# An antibody Fv against a Paraeggerthella histidine kinase

The target is a histidine kinase from Paraeggerthella, possibly just one domain of it. The site is mostly helical and highly charged, with K47, D50, R51 and E52 on one stretch and D91, M92, D93 and W96 on another.

Target sequence: MALDNTELAKSGIDYVEAMERFGNNEDLYLRLAVKFLDDPHFSELQKAMDREDIEGSQREAHSLKGVAGNLSFKDLYRAACKMNEVLNASDMDAAWELMPDTQDAYDRVCDALRKIS

Starting binder: VH: DVQLQESGPSLVKPSQTLSLTCSVTGDSITKQGWSWIRKFPGNRLEYMGFVGSDDDTDYNPSLKSRISITRDTSKNQYYLDLNSVTTEDTATYYCANRRLRYWGQGTLVTVSA VL: DIVLTQSPATLSVTPGNSVSLSCRASQSNTMLLHWYQQKSHESPRLLIKYISRRESGIPSRFSGSGSGTDFTLSINSVETEDFGMYFCQQKDGDLVTFGGGTKLEIK

Co-folded model of the target and the binder:
């Protein structure tokens, strides 16, 4: 149950910010964070981008940004912000150029959450 | 950079199954969807269908009873199977990603007795 | 079902002259109209995406325009390497459809 703040930071989880948001309630934060493993927005973003569905891609990037921000997944939040910006400009090719970094940030968060679940 | 390479027979007899492989390098095939397209003599292009990142598929209605597109993520390859071919299936076959940004070189398949 | 009708089927041009290739969609719909070039013995190459955006590496003599159901590929000052087939492409549900193509040939 003890969390290593240094290991979480390597995975893109801003634990200091998370404790500020959650009133130092580590157990509440961890229960909500682990539920992110079931969050569909990254997968649905990838599918919408694959279909060239600009409006669907905009919605999923916006939702991913919101969830990542609320859970203090700082690297994923930054990647989702960039993704949201280019998709709001309807620039699908720029969105695909950002996908490797977004995928990496997503995978690092998910890997960390699997270790603590 | 993603690269695609078609492989398979260049000659198939009528009524047989045409089976082609697309080998993908430079990225994992799990990260996007992948398509098959063909060009007939006379330069008409026909989109045949795709396999998506979740193994979902959709096929051109003109082919739907005869076509199967599958993938093997451990080999980073995806496949076309077209059953019951006739001489009208003679074409150059291309693999491409679903967005049609990366294309293979194409492989001519002749259906002849 | 979306049908893309390209005209003319064949377009003969002297190098140095400019041409316009037409693509008409059977339905007014999305901004997802793309143009491809296919030269002899080559794979299709994306030229113009989203009606008017040139793909990286495509010469500025190529441009796209249009709205609704009517779309145009323009080639200013055609060069000898431009001869070949040109296709428009659009999304049709989860699948895609291509126009019948325009063959650009030397006059």

Numbering is sequential along each chain. Binder residues are labelled heavy or light, and unlabelled residues are the target's. All structures and binding effects here come from computation rather than experiment. Each round makes replacements in the baseline, the best design so far.

## Round 1

Heavy R98P/R99P with light Y50W is predicted to make the binder hold the target less tightly. In the baseline, these CDR-H3 arginines form salt bridges with D50 and D93 respectively, and light Y50 rests against M92. The variant has no reliable pose. Prolines remove charge and restrict the backbone, but the blame cannot be apportioned.

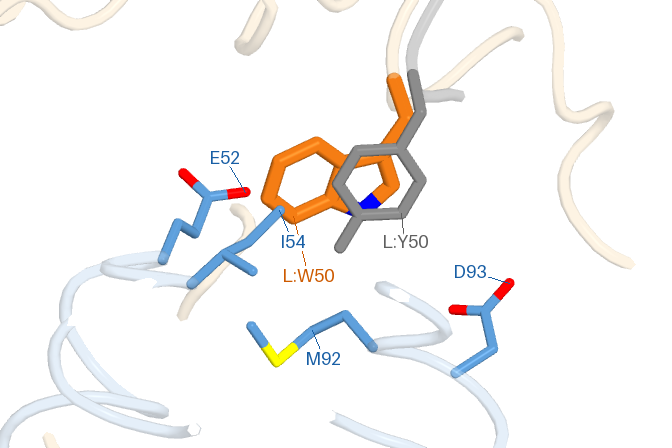
Light Y50W near E52, M92 and D93, with the old side chain gray, the new one orange and target residues blue. Here and below, any dashes link polar atoms that lie close in one sampled model; a bond that most other predictions lack is treated as absent in the text.

## Round 2

For predicted binding, heavy D54S with light R53F/K91Y is far inferior to the baseline. Heavy D54 pairs with K47, light R53 pairs with D91, and light K91 hydrogen-bonds to the R51 backbone. With all three charges gone, the model cannot place the binder confidently.

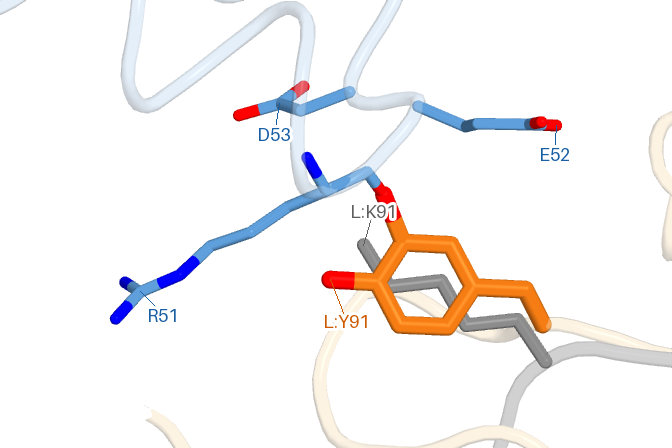
Light K91Y beside R51, E52 and D53.

## Round 3

By the calculation, heavy R98Q boosts binding greatly, and it becomes the baseline. The arginine bridges to D50 but also presses against the positive R51; glutamine keeps only the packing on D50. Heavy R99 moves against D50 and loses its D93 bridge, while light E55 no longer sits close to the like-charged D93. Relief of repulsion plausibly outweighs the lost bridges.

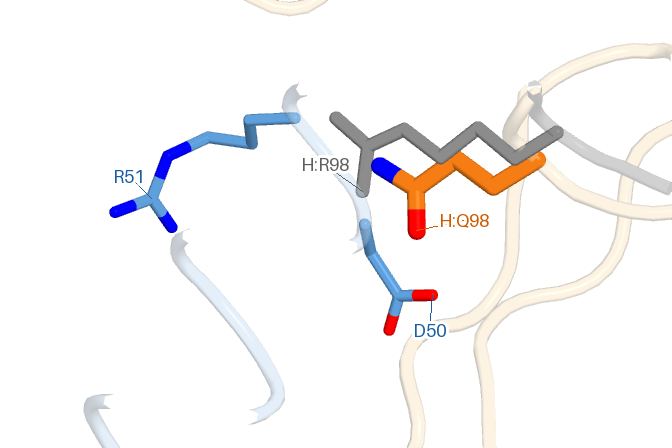
Heavy R98Q beside D50 and R51.

## Round 4

Next comes heavy S53F, and predicted binding is diminished. The CDR-H2 serine only grazes Q46 and K47, whereas phenylalanine lies against both and S43. The added contact does not help, perhaps because the ring covers polar groups without offering them hydrogen bonds.

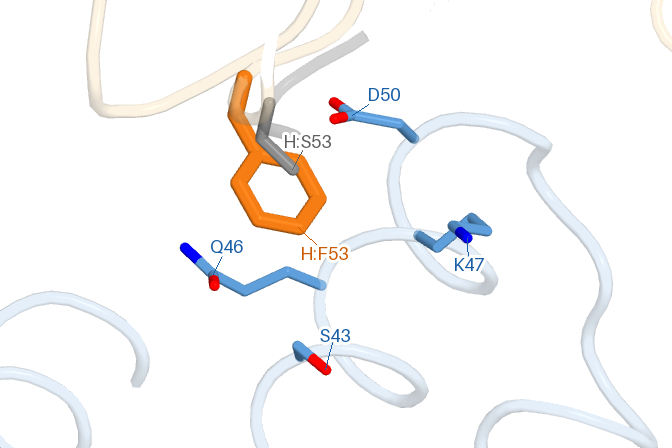
Heavy S53F near S43, Q46, K47 and D50.

## Round 5

Heavy R101W is a large predicted loss. The CDR-H3 arginine forms a salt bridge with E52, which a bulky, neutral indole cannot reproduce, and no dependable pose remains.

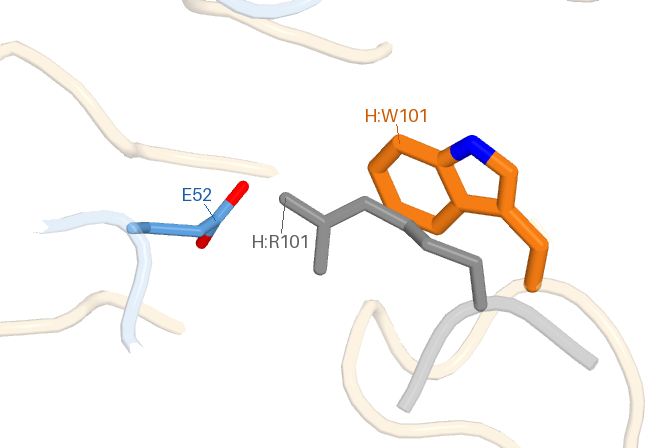
Heavy R101W beside E52.

## Round 6

With heavy G33D/D54P/R99Y, binding is expected to fall far below the baseline. Heavy G33 hydrogen-bonds to D50 through its backbone, heavy D54 pairs with K47, and heavy R99 lies against D50, E52 and W96. The variant's placement is uncertain. An aspartate facing D50 is one suspect among the three.

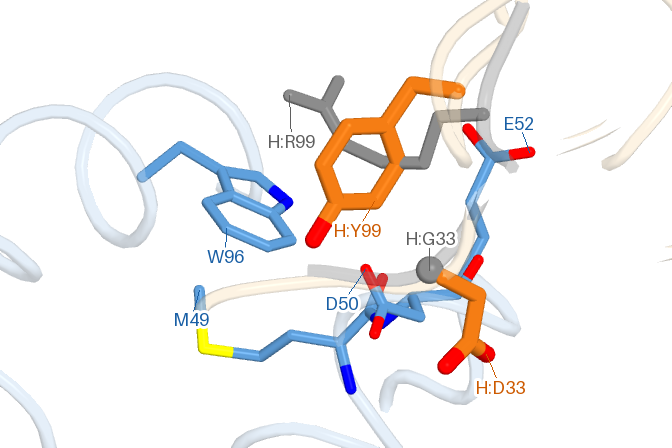
Heavy R99Y and G33D near D50, E52 and W96, with the variant laid onto the baseline's pose.

## Round 7

Heavy R99W is predicted to make the binder grip far less tightly. No trustworthy pose replaces the arginine's packing against D50, E52 and W96. A flexible cation probably suits those acids and that ring better than a rigid aromatic does.

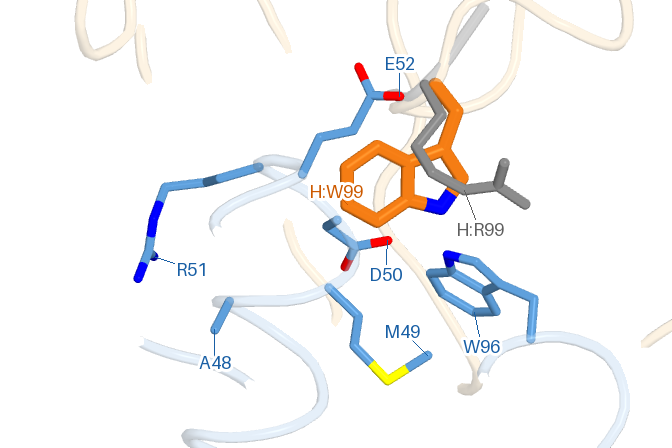
Heavy R99W near D50, E52 and W96, with the variant superimposed on the baseline's pose.

## Round 8

In modelled binding, heavy Q98N is inferior to the baseline. The shorter amide trades packing on D50 for a hydrogen bond to its backbone. CDR-H2 gains contacts with R51, but heavy D54 loses its K47 bridge and heavy R99 leaves D50 and E52. Glutamine's extra methylene seems to support a better overall fit.

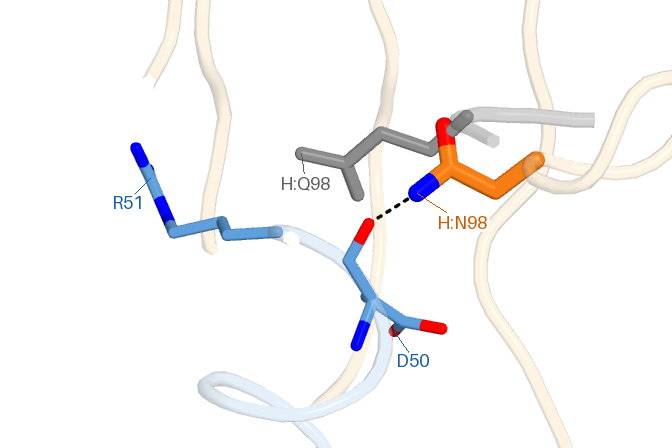
Heavy Q98N beside D50 and R51.

## Round 9

The calculation has heavy K31R/G33S/S53H improving binding, and all three are carried into the baseline. In CDR-H1, heavy K31 offers only a backbone hydrogen bond to Q46, whereas arginine packs against Q103 and bridges to D104 and D107. Heavy S33 hydrogen-bonds to D50, as the glycine backbone did. Heavy H53 lies against S43 and Q46 and, unlike phenylalanine, hydrogen-bonds to Q46.

The pose shifts too. Heavy F50 meets D50, heavy D56 engages K47 and R51, and heavy D54 exchanges its K47 bridge for a hydrogen bond to S43. Heavy R99 now pairs with D93 and E97. No single replacement can claim the gain.

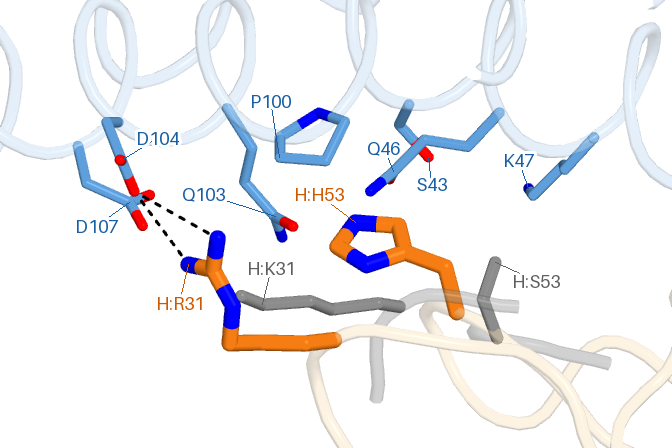
Heavy K31R and S53H with S43, Q46, Q103, D104 and D107.

## Round 10

Heavy R31Y/H53T with light R53K is tried here, and predicted binding is sharply reduced. The replacements affect heavy R31's bridges to D104 and D107, heavy H53's hydrogen bond to Q46, and light R53's bridges to D91 and D93. The pose becomes unreliable, leaving open whether lysine alone would serve.

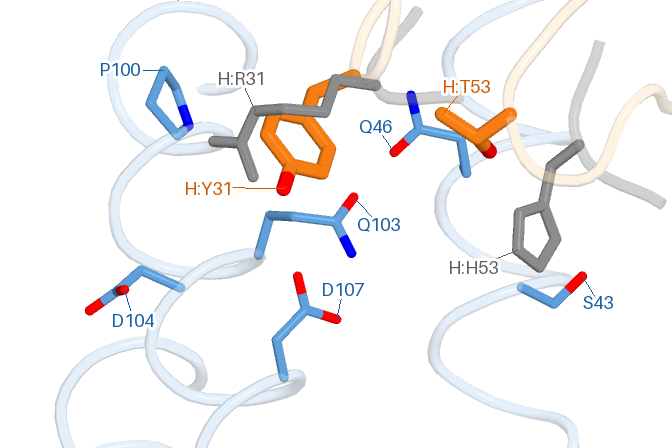
Heavy R31Y and H53T near S43, Q46, D104 and D107.

## Round 11

Heavy S33A/R99G/R101K is a computed loss for binding. Alanine touches D50 but lacks serine's hydrogen-bonding hydroxyl. Glycine gives up heavy R99's contacts with D93, W96 and E97, and heavy R31 loses its D104 bridge. Heavy R101 now only brushes E97, and lysine makes no lasting contact, so the other two replacements are likelier causes.

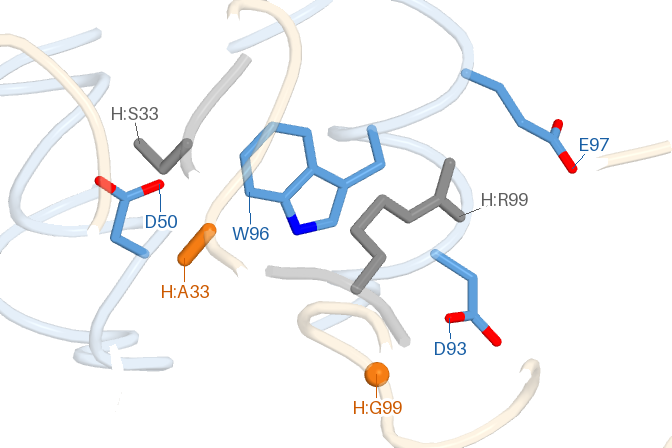
Heavy R99G and S33A near D50, D93, W96 and E97.

## Round 12

With heavy F50V, binding is expected to drop steeply. The phenylalanine rests on D50, which valine does not reach. Heavy D54 also loses S43, and heavy D56 loses K47 and R51, suggesting that the ring helps seat CDR-H2.

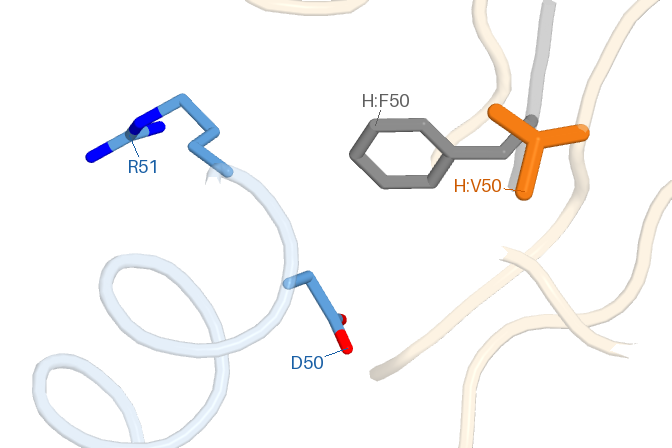
Heavy F50V near D50 and R51.

## Round 13

Heavy D56N/R99Y/R101S is predicted to leave the binder far more loosely attached. It removes the charges that pair heavy D56 with R51 and heavy R99 with D93 and E97, along with the marginal heavy R101. No convincing pose emerges, as with the earlier aromatics at heavy 99.

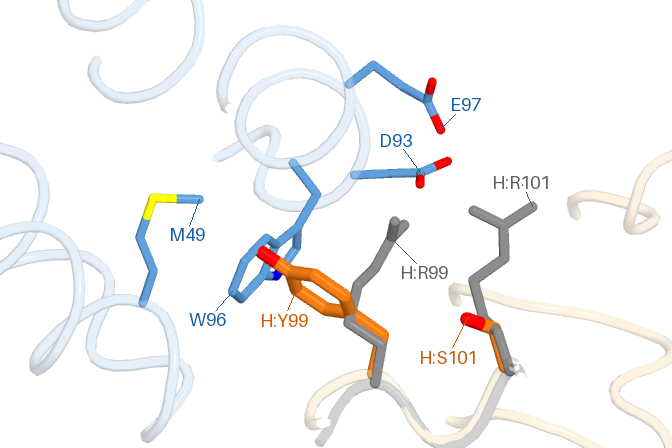
Heavy R99Y and R101S near D93, W96 and E97, with the variant overlaid on the baseline's pose.

## Round 14

For predicted binding, light L32P is about on par with the baseline, which stays in place. The CDR-L1 leucine packs against E52. Proline scarcely reaches it, but light M31 takes up the contact, which may compensate.

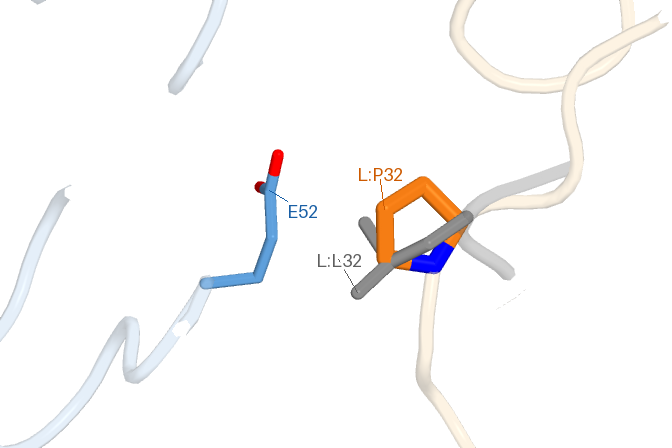
Light L32P beside E52.

## Round 15

In the model, heavy F50I/D56G with light L32F severely compromises binding. The original side chains contact D50, K47 and R51, and E52 respectively, and the variant cannot be placed with confidence. Losing the heavy F50 ring echoes round 12, though the other replacements may contribute.

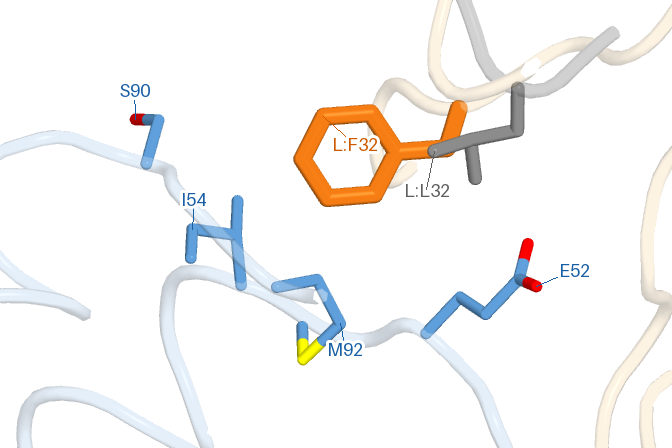
Light L32F near E52, I54, S90 and M92.

## Round 16

Now consider heavy D58S, which lowers predicted binding. The CDR-H2 aspartate bridges to R51, while serine makes no stable contact. Light H34 and light K91 gain polar contacts with E52, but heavy F50, D54 and D56 lose contacts, so the bridge probably helps anchor their loop.

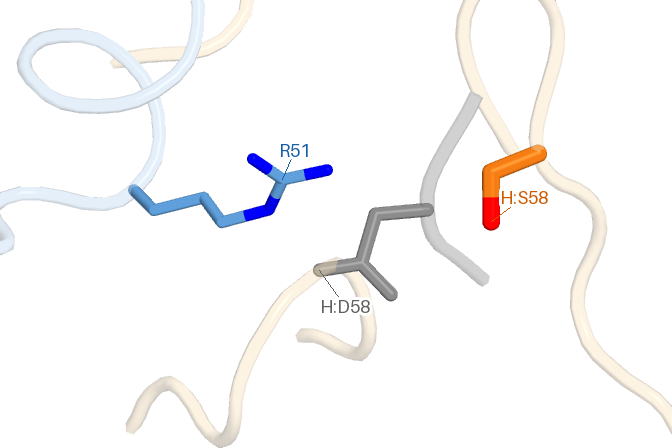
Heavy D58S beside R51.

## Round 17

Light R53Y is a major predicted loss. This CDR-L2 arginine bridges to both D91 and D93, whereas tyrosine keeps no consistent contact. The acidic pair appears to need a positive partner.

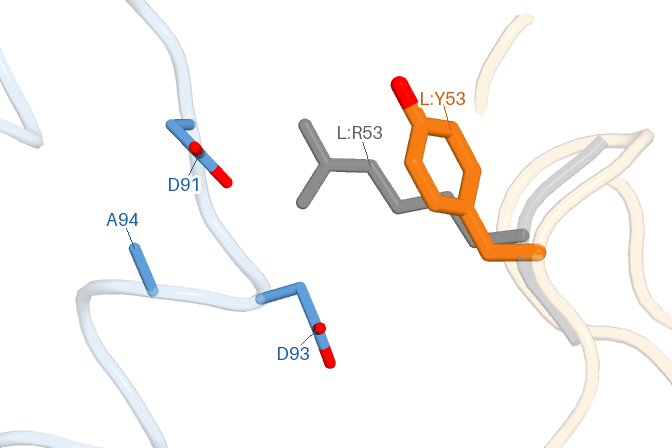
Light R53Y near D91, D93 and A94.

## What the target wants

The best design is that of round 9, carrying heavy K31R/G33S/S53H/R98Q and an unchanged light chain. It is predicted to bind far better than the start, with moderate confidence in the interface.

Final binder: VH: DVQLQESGPSLVKPSQTLSLTCSVTGDSITRQSWSWIRKFPGNRLEYMGFVGHDDDTDYNPSLKSRISITRDTSKNQYYLDLNSVTTEDTATYYCANQRLRYWGQGTLVTVSA VL: DIVLTQSPATLSVTPGNSVSLSCRASQSNTMLLHWYQQKSHESPRLLIKYISRRESGIPSRFSGSGSGTDFTLSINSVETEDFGMYFCQQKDGDLVTFGGGTKLEIK

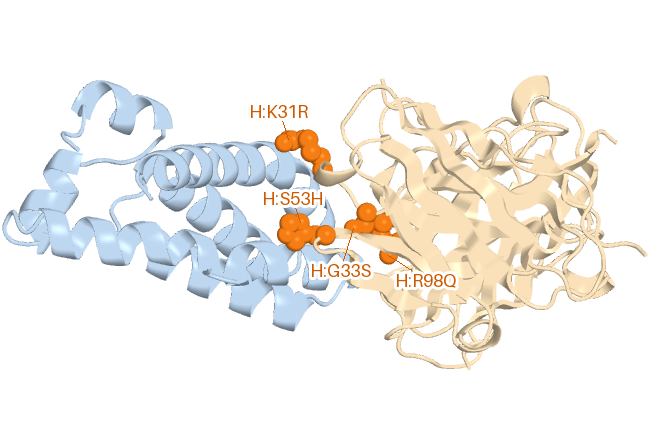
The final complex, with the target pale blue, the binder pale orange and side chains that differ from the start as orange spheres.

The predictions favor matching charge patch by patch. Arginines suit the acids: heavy 31 facing D104 and D107, light 53 facing D91 and D93, and heavy 99 facing D93 and E97 beside W96. Aspartates at heavy 56 and 58 suit R51. Where D50 and R51 adjoin, neutral glutamine at heavy 98 does better than arginine or asparagine, and heavy 50 favors its phenylalanine ring. Hydrogen-bonding serine at heavy 33 and histidine at heavy 53 fit D50 and Q46, though their benefit appears only together with heavy R31. Light 32 tolerates proline.

The predictions discourage shrinking heavy F50, neutralizing heavy D58, putting phenylalanine at heavy 53, and swapping the interface arginines for aromatics.